Researcher: The target is a probable inosine/xanthosine triphosphatase from Bacillales: MKIIVGSANRSKVAAVREAFASLDMDVEVFGSETESGVPGQPVGDEETLAGARNRALSALRAGENCDLAIGLEGGVKELDGRLFICNWGALALPDGTVMLAGGAQIPVPGEVAEPVRMGRELGPVMEKYTSRSDIRQSGGAVGVFTAGTVSRSEMFRHVVLLLAGQWRFDADREEAAPEQ

The starting design is a 93-residue minibinder: GEEDRQELMDLLLQFLAAEDRFFNADELRDKRVQYQENGGVFPPELTIPITVPPDSPELQAAIEALAQEMEALEAEMADLYHQMFAVMERMAQ

Predicted complex (target, then binder):
């Protein structure tokens, strides 16, 4: 089975490859640079979702004989008076079907923190981000704000599982509904 | 205030953009290193063809330019982190 990802970004391509491997599916995964049709980093769920959808659709059109295309987009939104890192995904089929999934979100720390707590959070984060190996190990902003517990790729991977699950659900439904 | 929140949003957007560029450069560099080490055999996942010989000075220069870009992006992200936490510290007062 051939999957095109609407990005060459290592974190996004790895997320797709790992998600489908965990479902015991034999897949070939390719990254392809696509345009999101939104600002480089979207603001709000609607822009982030549109970016993910546009990447999936563009990858589908650019890919030769692919079975499906996946678009993943990260963004920022306001919620509860705080800033959140968010992400969205889309899965596009050659028949024009598009499935969507929202990913996990975390707030940017510090808006409610005491000055002493803020100092404790700043020191370790600064040390991690002055090292090249720490950036790769932390998995980006998500990794930094989770103290290395969750990477950017892991957050995208879960979105891909939600998309793959919806795809399987629709396939099972189509088999259960014979034309006769 | 709202000015601090807007500043924080702008810094976070710049950070996420730098992060994306870093991981893109990392992928491009890694694939070029693999191509160089494998004597010109393309990895099956490579979607952008490498058109120079594996032992060429052009390939080595491209690998080095991507490594320099990654270093600059790491420094940019570290600076943006410092600025974001300075804003968060002000907002907590």

Where does it sit?

Modeller: Its first helix runs from the target's Val76 and Leu83 to a basic region around Arg152 and Arg10. A binder loop meets the target strand at Phe30 and Gly31, and the second helix lies along target residues including Met126 and Ile135. All structures and binding effects described here are computed predictions, not laboratory measurements.

Researcher: With that design as the baseline, what does Leu13Val do?

Modeller: It is predicted to be neutral, so the baseline stands. Leu13, in the first helix, rests against the target's Gln41, Val43 and Val76. The shorter valine only grazes them, which suggests that close packing here adds little.

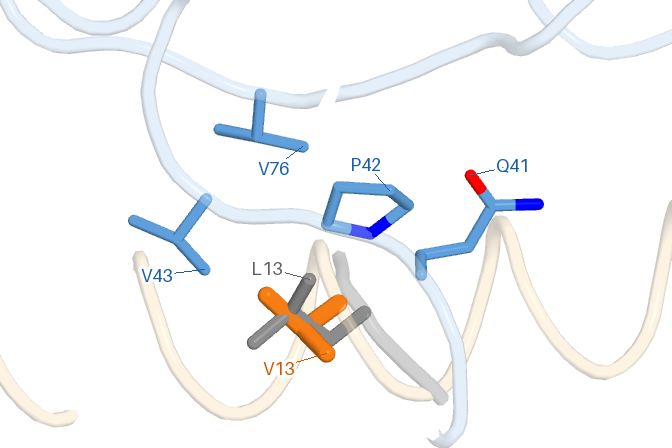
Leu13Val, with the old side chain gray, the new one orange, and target residues Gln41, Val43 and Val76 blue. Throughout, dashed lines are the polar contacts of just the one model drawn; the description keeps to bonds found in a majority of the models.

Researcher: And Met9Val/Leu12Val, in the same helix?

Modeller: The pair is predicted to weaken binding and is dropped. Met9 lies against the target's Val76, Glu78 and Leu83, and Leu12 against its Val76 and Val108. Valine's shorter reach and lower helix propensity could both matter, but the variant cannot be placed reliably, and neither replacement can be singled out.

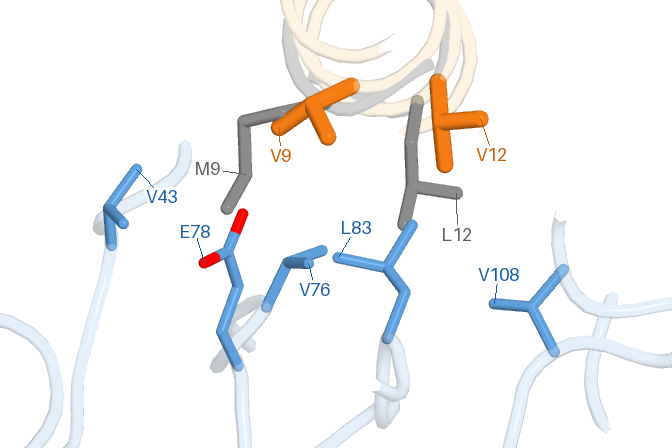
Met9Val/Leu12Val beside target residues Val76, Glu78, Leu83 and Val108.

Researcher: How does Phe23Glu fare?

Modeller: It is predicted to strengthen binding and becomes the baseline. Phenylalanine at this first-helix position contacts the target's Gly139. Glutamate instead hydrogen-bonds to the target's Asn9 and Ser11, including the Ser11 backbone, and forms a salt bridge with Arg152. This polar, basic spot appears to suit a carboxylate better than a ring.

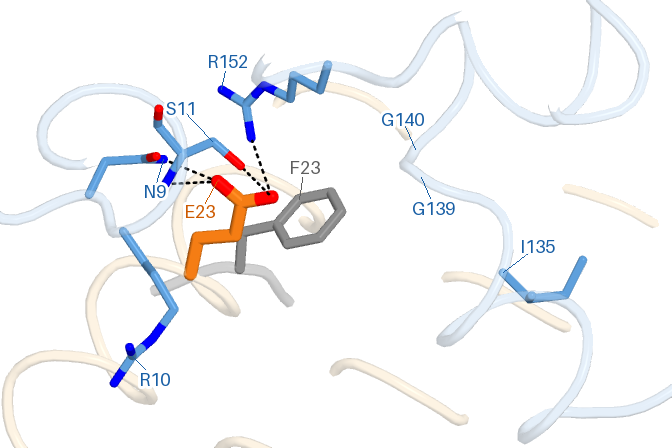
Phe23Glu among target residues Asn9, Ser11, Gly139 and Arg152.

Researcher: What about Asn24Phe/Ala92Gln, one in each helix?

Modeller: Predicted binding is essentially unchanged, and neither is kept. Binder position 24 trades a hydrogen bond to the target's Asn9 backbone for packing against Ala8 and Glu33, while position 92 shifts from the target's Met118 to Pro115. Gains and losses may cancel.

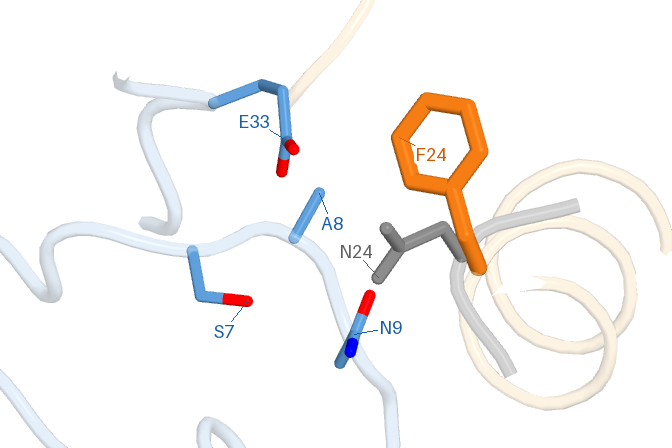
Asn24Phe near target residues Ala8, Asn9 and Glu33.

Researcher: Does Leu28Tyr change anything?

Modeller: It is computed to be neutral, so leucine stays. This first-helix side chain moves from the target's Glu33 to Ala8. Elsewhere the binder's Glu45 gains a salt bridge to target Arg17 while its Arg5 loses one to target Glu78, apparently an even exchange.

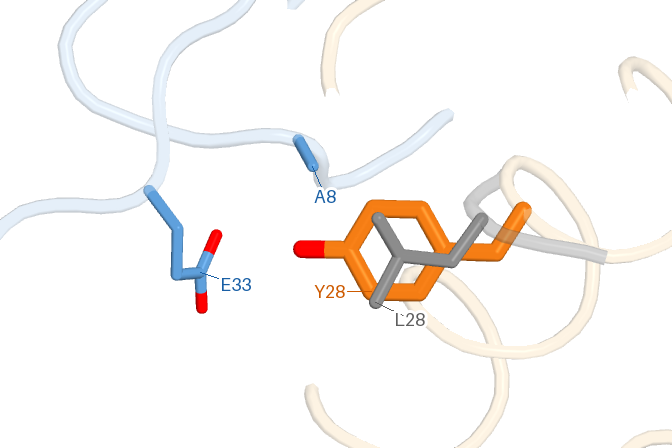
Leu28Tyr with target residues Ala8 and Glu33.

Researcher: What happens with Met77Asp, in the second helix?

Modeller: It is predicted to destabilize the complex severely and is discarded. Met77 only brushes the target's Ile135, and the variant has no dependable placement, so contacts do not explain the size of the loss. A charge beside a hydrophobic residue, or a less stable helix, might be responsible.

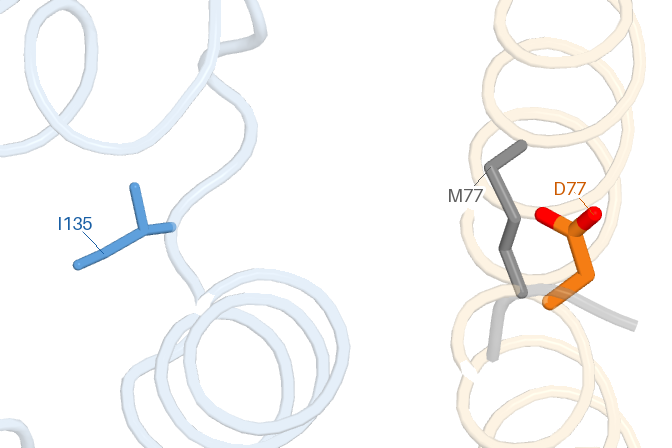
Met77Asp next to the target's Ile135.

Researcher: And Ala75Gln/Phe85Val, in that same helix?

Modeller: That variant is predicted to be neutral, leaving the baseline in place. Ala75 hardly reaches the target's Arg132, and glutamine finds no lasting partner. Valine at 85 still meets the target's Met126, so that contact seems not to need a ring.

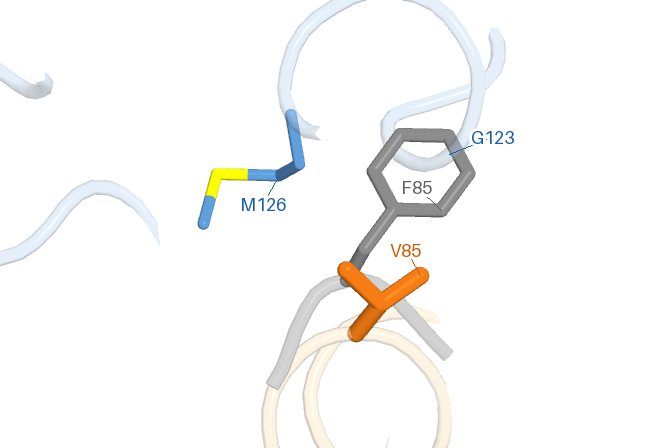
Phe85Val beside target residues Gly123 and Met126.

Researcher: What does Asn24Thr give?

Modeller: A better predicted binder, which becomes the baseline. Threonine gives up the hydrogen bond to the target's Asn9 backbone and only skims that surface. However, the binder's Asp20 gains a salt bridge with target Lys12, and its Glu23 a backbone-to-backbone hydrogen bond with target Arg10. The benefit may be indirect, with threonine letting its neighbors settle.

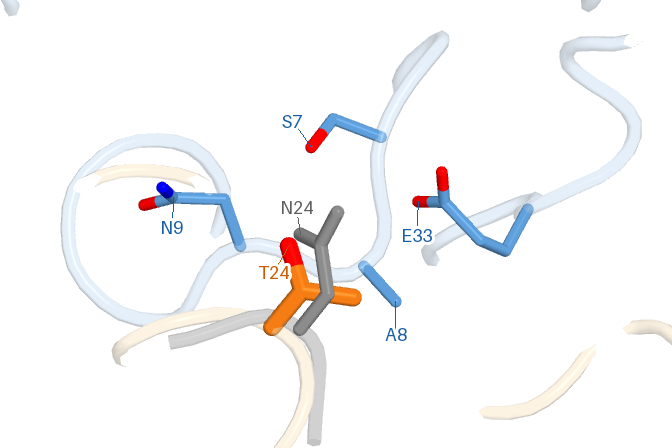
Asn24Thr near target residues Ser7, Ala8, Asn9 and Glu33.

Researcher: How about Glu19Phe?

Modeller: It is predicted to be strongly deleterious, and glutamate stays. From the first helix, Glu19 lies against the target's Gly140, hydrogen-bonds to the Ala141 backbone and pairs with Arg152. Phenylalanine can make neither polar interaction, a likely cause, although the variant's own position on the target is uncertain.

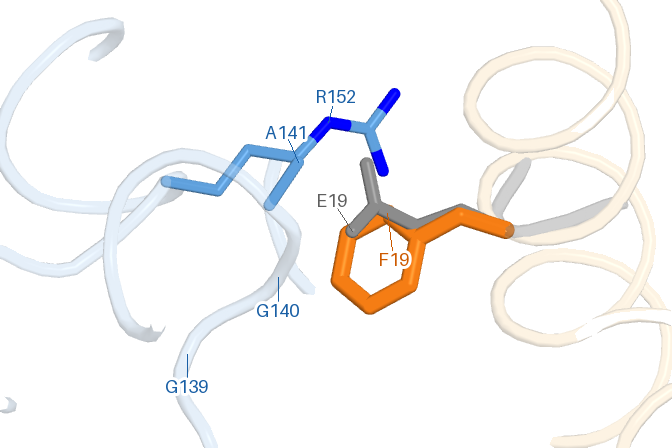
Glu19Phe laid onto the earlier design's pose, with target residues Gly140, Ala141 and Arg152.

Researcher: What is the effect of Arg5Ser, early in the first helix?

Modeller: It is computed to be unfavorable and is not kept. Arginine hydrogen-bonds to the target's Gly81 backbone, whereas serine bonds to Glu111. Farther away, the binder's Thr47 loses its hydrogen bond to target Gly31, and its Ala92 leaves target Met118. The long side chain may help seat the whole binder.

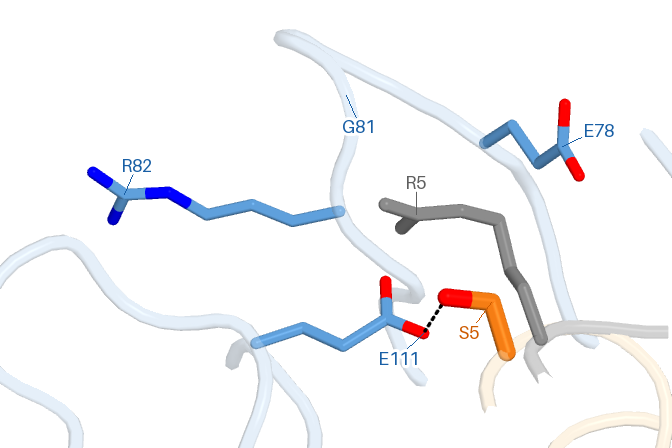
Arg5Ser with target residues Glu78, Gly81 and Glu111.

Researcher: And Leu12His/Leu28Val?

Modeller: This is a poorer predicted binder, so both leucines remain. Leu12 contacts the target's Val76 and Ile85, while histidine sits among Ile85, Val108 and Phe145, plausibly too nonpolar a setting for it. Valine at 28 also loosens contact with the target's Ala8, so either replacement could contribute.

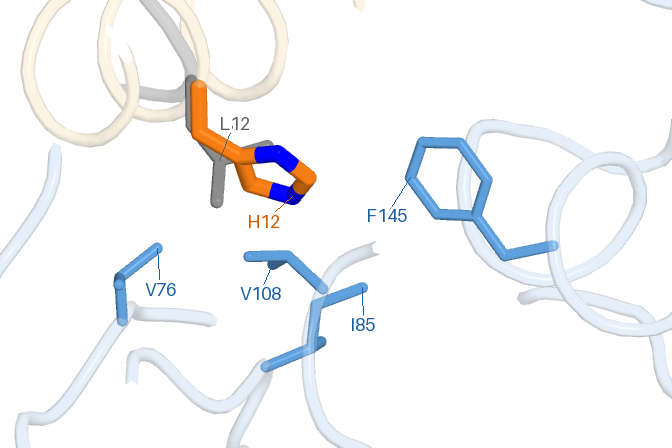
Leu12His among target residues Val76, Ile85, Val108 and Phe145.

Researcher: What does Phe85Gln do?

Modeller: It is predicted to leave binding about the same and is not adopted. Glutamine loses the packing against the target's Met126 and just reaches Gly123. Together with the valine variant, this suggests a tolerant position.

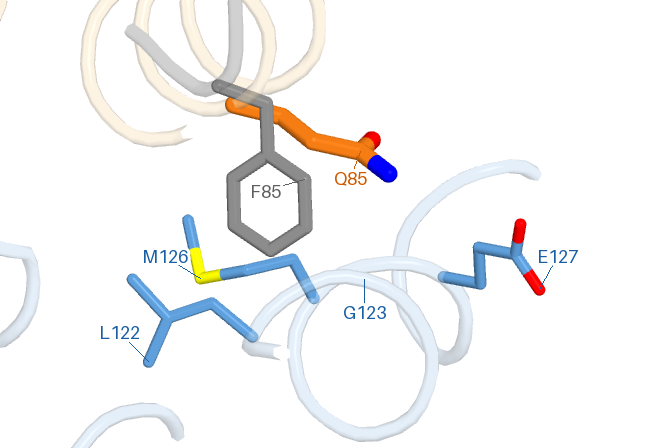
Phe85Gln near target residues Leu122, Gly123 and Met126.

Researcher: How does Glu27Leu compare?

Modeller: It is predicted to strengthen binding greatly and joins the baseline. Glutamate, late in the first helix, touches the target's Ala8 and forms a salt bridge with Arg10. Leucine gives up the charge pair but packs against both residues and reaches Val13 too. With the aliphatic stretch of Arg10, these appear to form a hydrophobic patch.

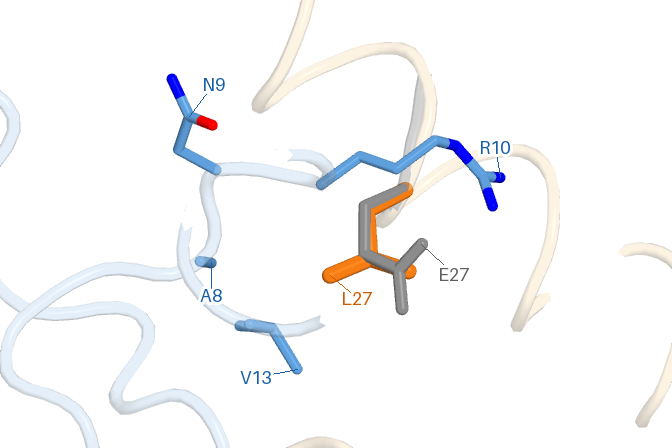
Glu27Leu beside target residues Ala8, Arg10 and Val13.

Researcher: And Glu23Ile, one turn away?

Modeller: That is computed to be highly unfavorable, so glutamate is retained. Isoleucine rests on the target's Asn9 and Arg10, but the hydrogen bonds to Ser11 and the Arg10 backbone disappear. As with the original phenylalanine, a nonpolar side chain seems unable to satisfy this site's donors.

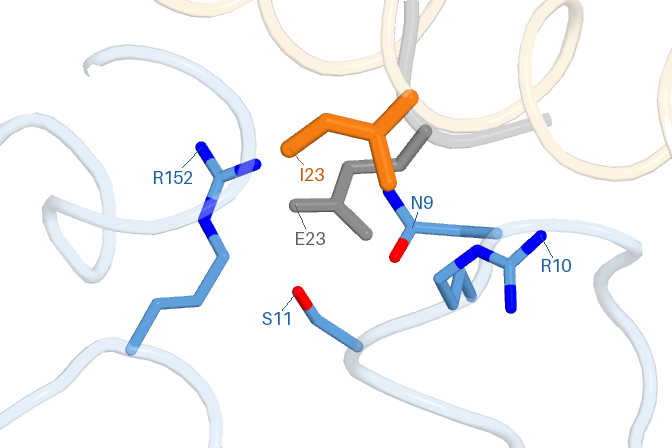
Glu23Ile with target residues Asn9, Arg10, Ser11 and Arg152.

Researcher: What comes of Leu27Asp/Leu46Asn?

Modeller: The pair is predicted to weaken binding sharply and is set aside. Aspartate keeps contact with the target's Arg10 but loses Ala8 and Val13. In the binder's loop, Leu46 lightly touches target Ala8, Phe30 and Gly31, and asparagine only Phe30. Uncovering the hydrophobic patch would fit the Glu27Leu result, though this variant does not separate the two effects.

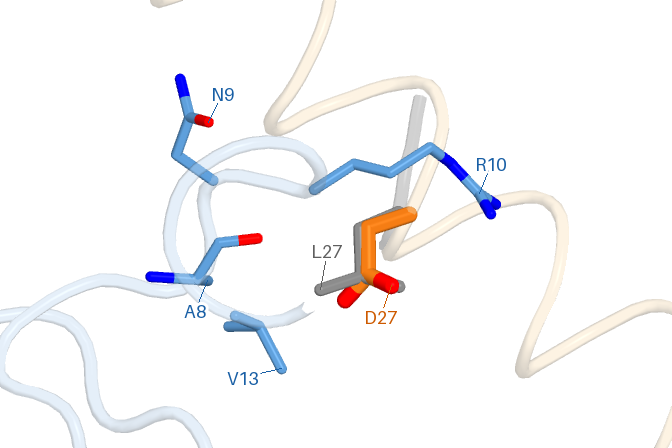
Leu27Asp near target residues Ala8, Arg10 and Val13.

Researcher: What about Thr47Leu/Tyr81Met?

Modeller: Together they are predicted to stabilize the complex, and both enter the baseline. In the loop, leucine keeps the backbone hydrogen bond to the target's Gly31 and the contacts with Ile4 and Ser32, adding Phe30 and Ala62. In the second helix, methionine keeps the target's Thr130 and Val144 and exchanges Ile135 for Phe145. Better nonpolar packing at either position could explain the gain.

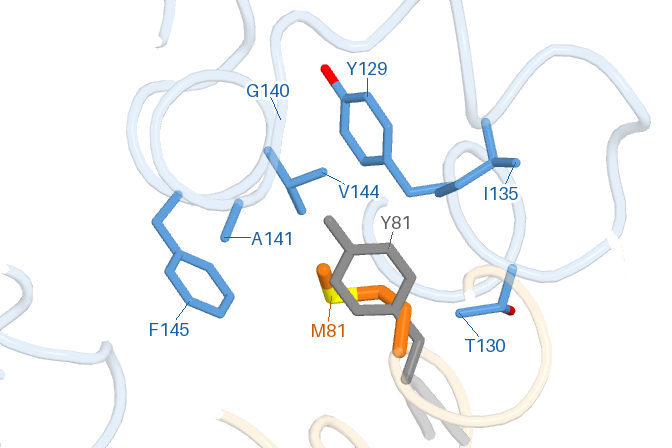
Tyr81Met among target residues Thr130, Ile135, Val144 and Phe145.

Researcher: And Leu27Met/Leu47Arg?

Modeller: That variant is predicted to be deleterious, so the baseline holds. Methionine contacts the target's Arg10 and Val13 but misses Ala8. Arginine retains the target's Phe30 and the Gly31 backbone bond but loses Ile4, Ser32 and Ala62. Both patches are less fully covered, which probably matters, but their shares are unknown.

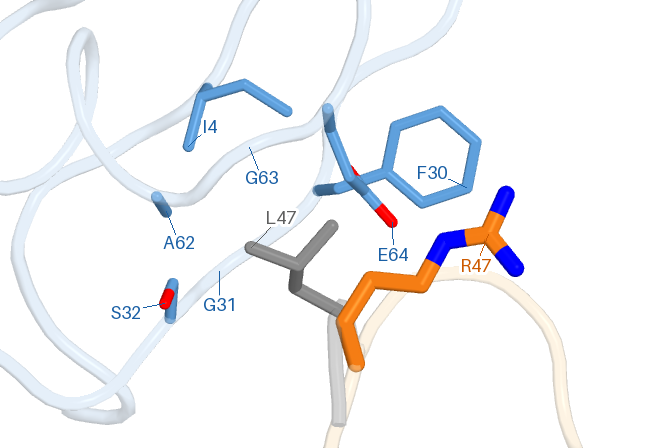
Leu47Arg with target residues Ile4, Phe30, Gly31, Ser32 and Ala62.

Researcher: Which design comes out best overall?

Modeller: The one carrying Phe23Glu/Asn24Thr/Glu27Leu/Thr47Leu/Tyr81Met, a far better predicted binder than the start: GEEDRQELMDLLLQFLAAEDRFETADLLRDKRVQYQENGGVFPPELLIPITVPPDSPELQAAIEALAQEMEALEAEMADLMHQMFAVMERMAQ

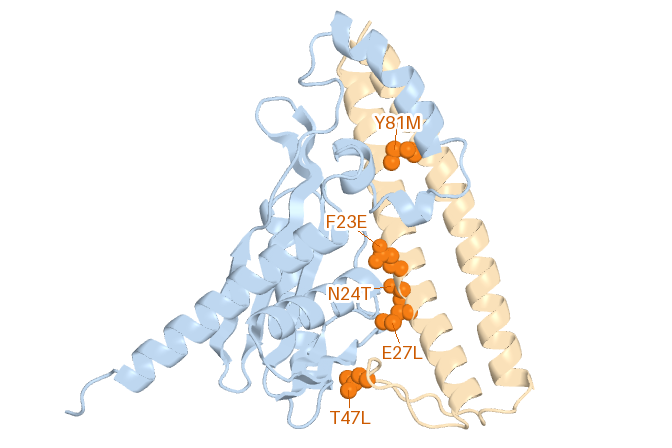
The whole final complex, with the target pale blue, the binder pale orange, and side chains that differ from the start as orange spheres.

Researcher: So what does this target want from a binder?

Modeller: The predictions favor glutamates at binder positions 19 and 23, facing the target's Arg152 and the hydrogen-bond donors of Ala141 and Ser11, with threonine alongside at 24. They favor leucine at 27, over the target's Ala8, Arg10 and Val13, even at the cost of a salt bridge. Leucine at 47 and methionine at 81 are favored as a pair, packing near the target's Phe30 and Phe145 respectively.

They also support keeping the binder's Arg5 and Met77 and, on evidence from paired replacements only, Met9 and Leu12. Binder positions 13 and 85 look more forgiving. What they disfavor most is a hydrophobic side chain at 19 or 23, and aspartate at 77 or, probably, at 27.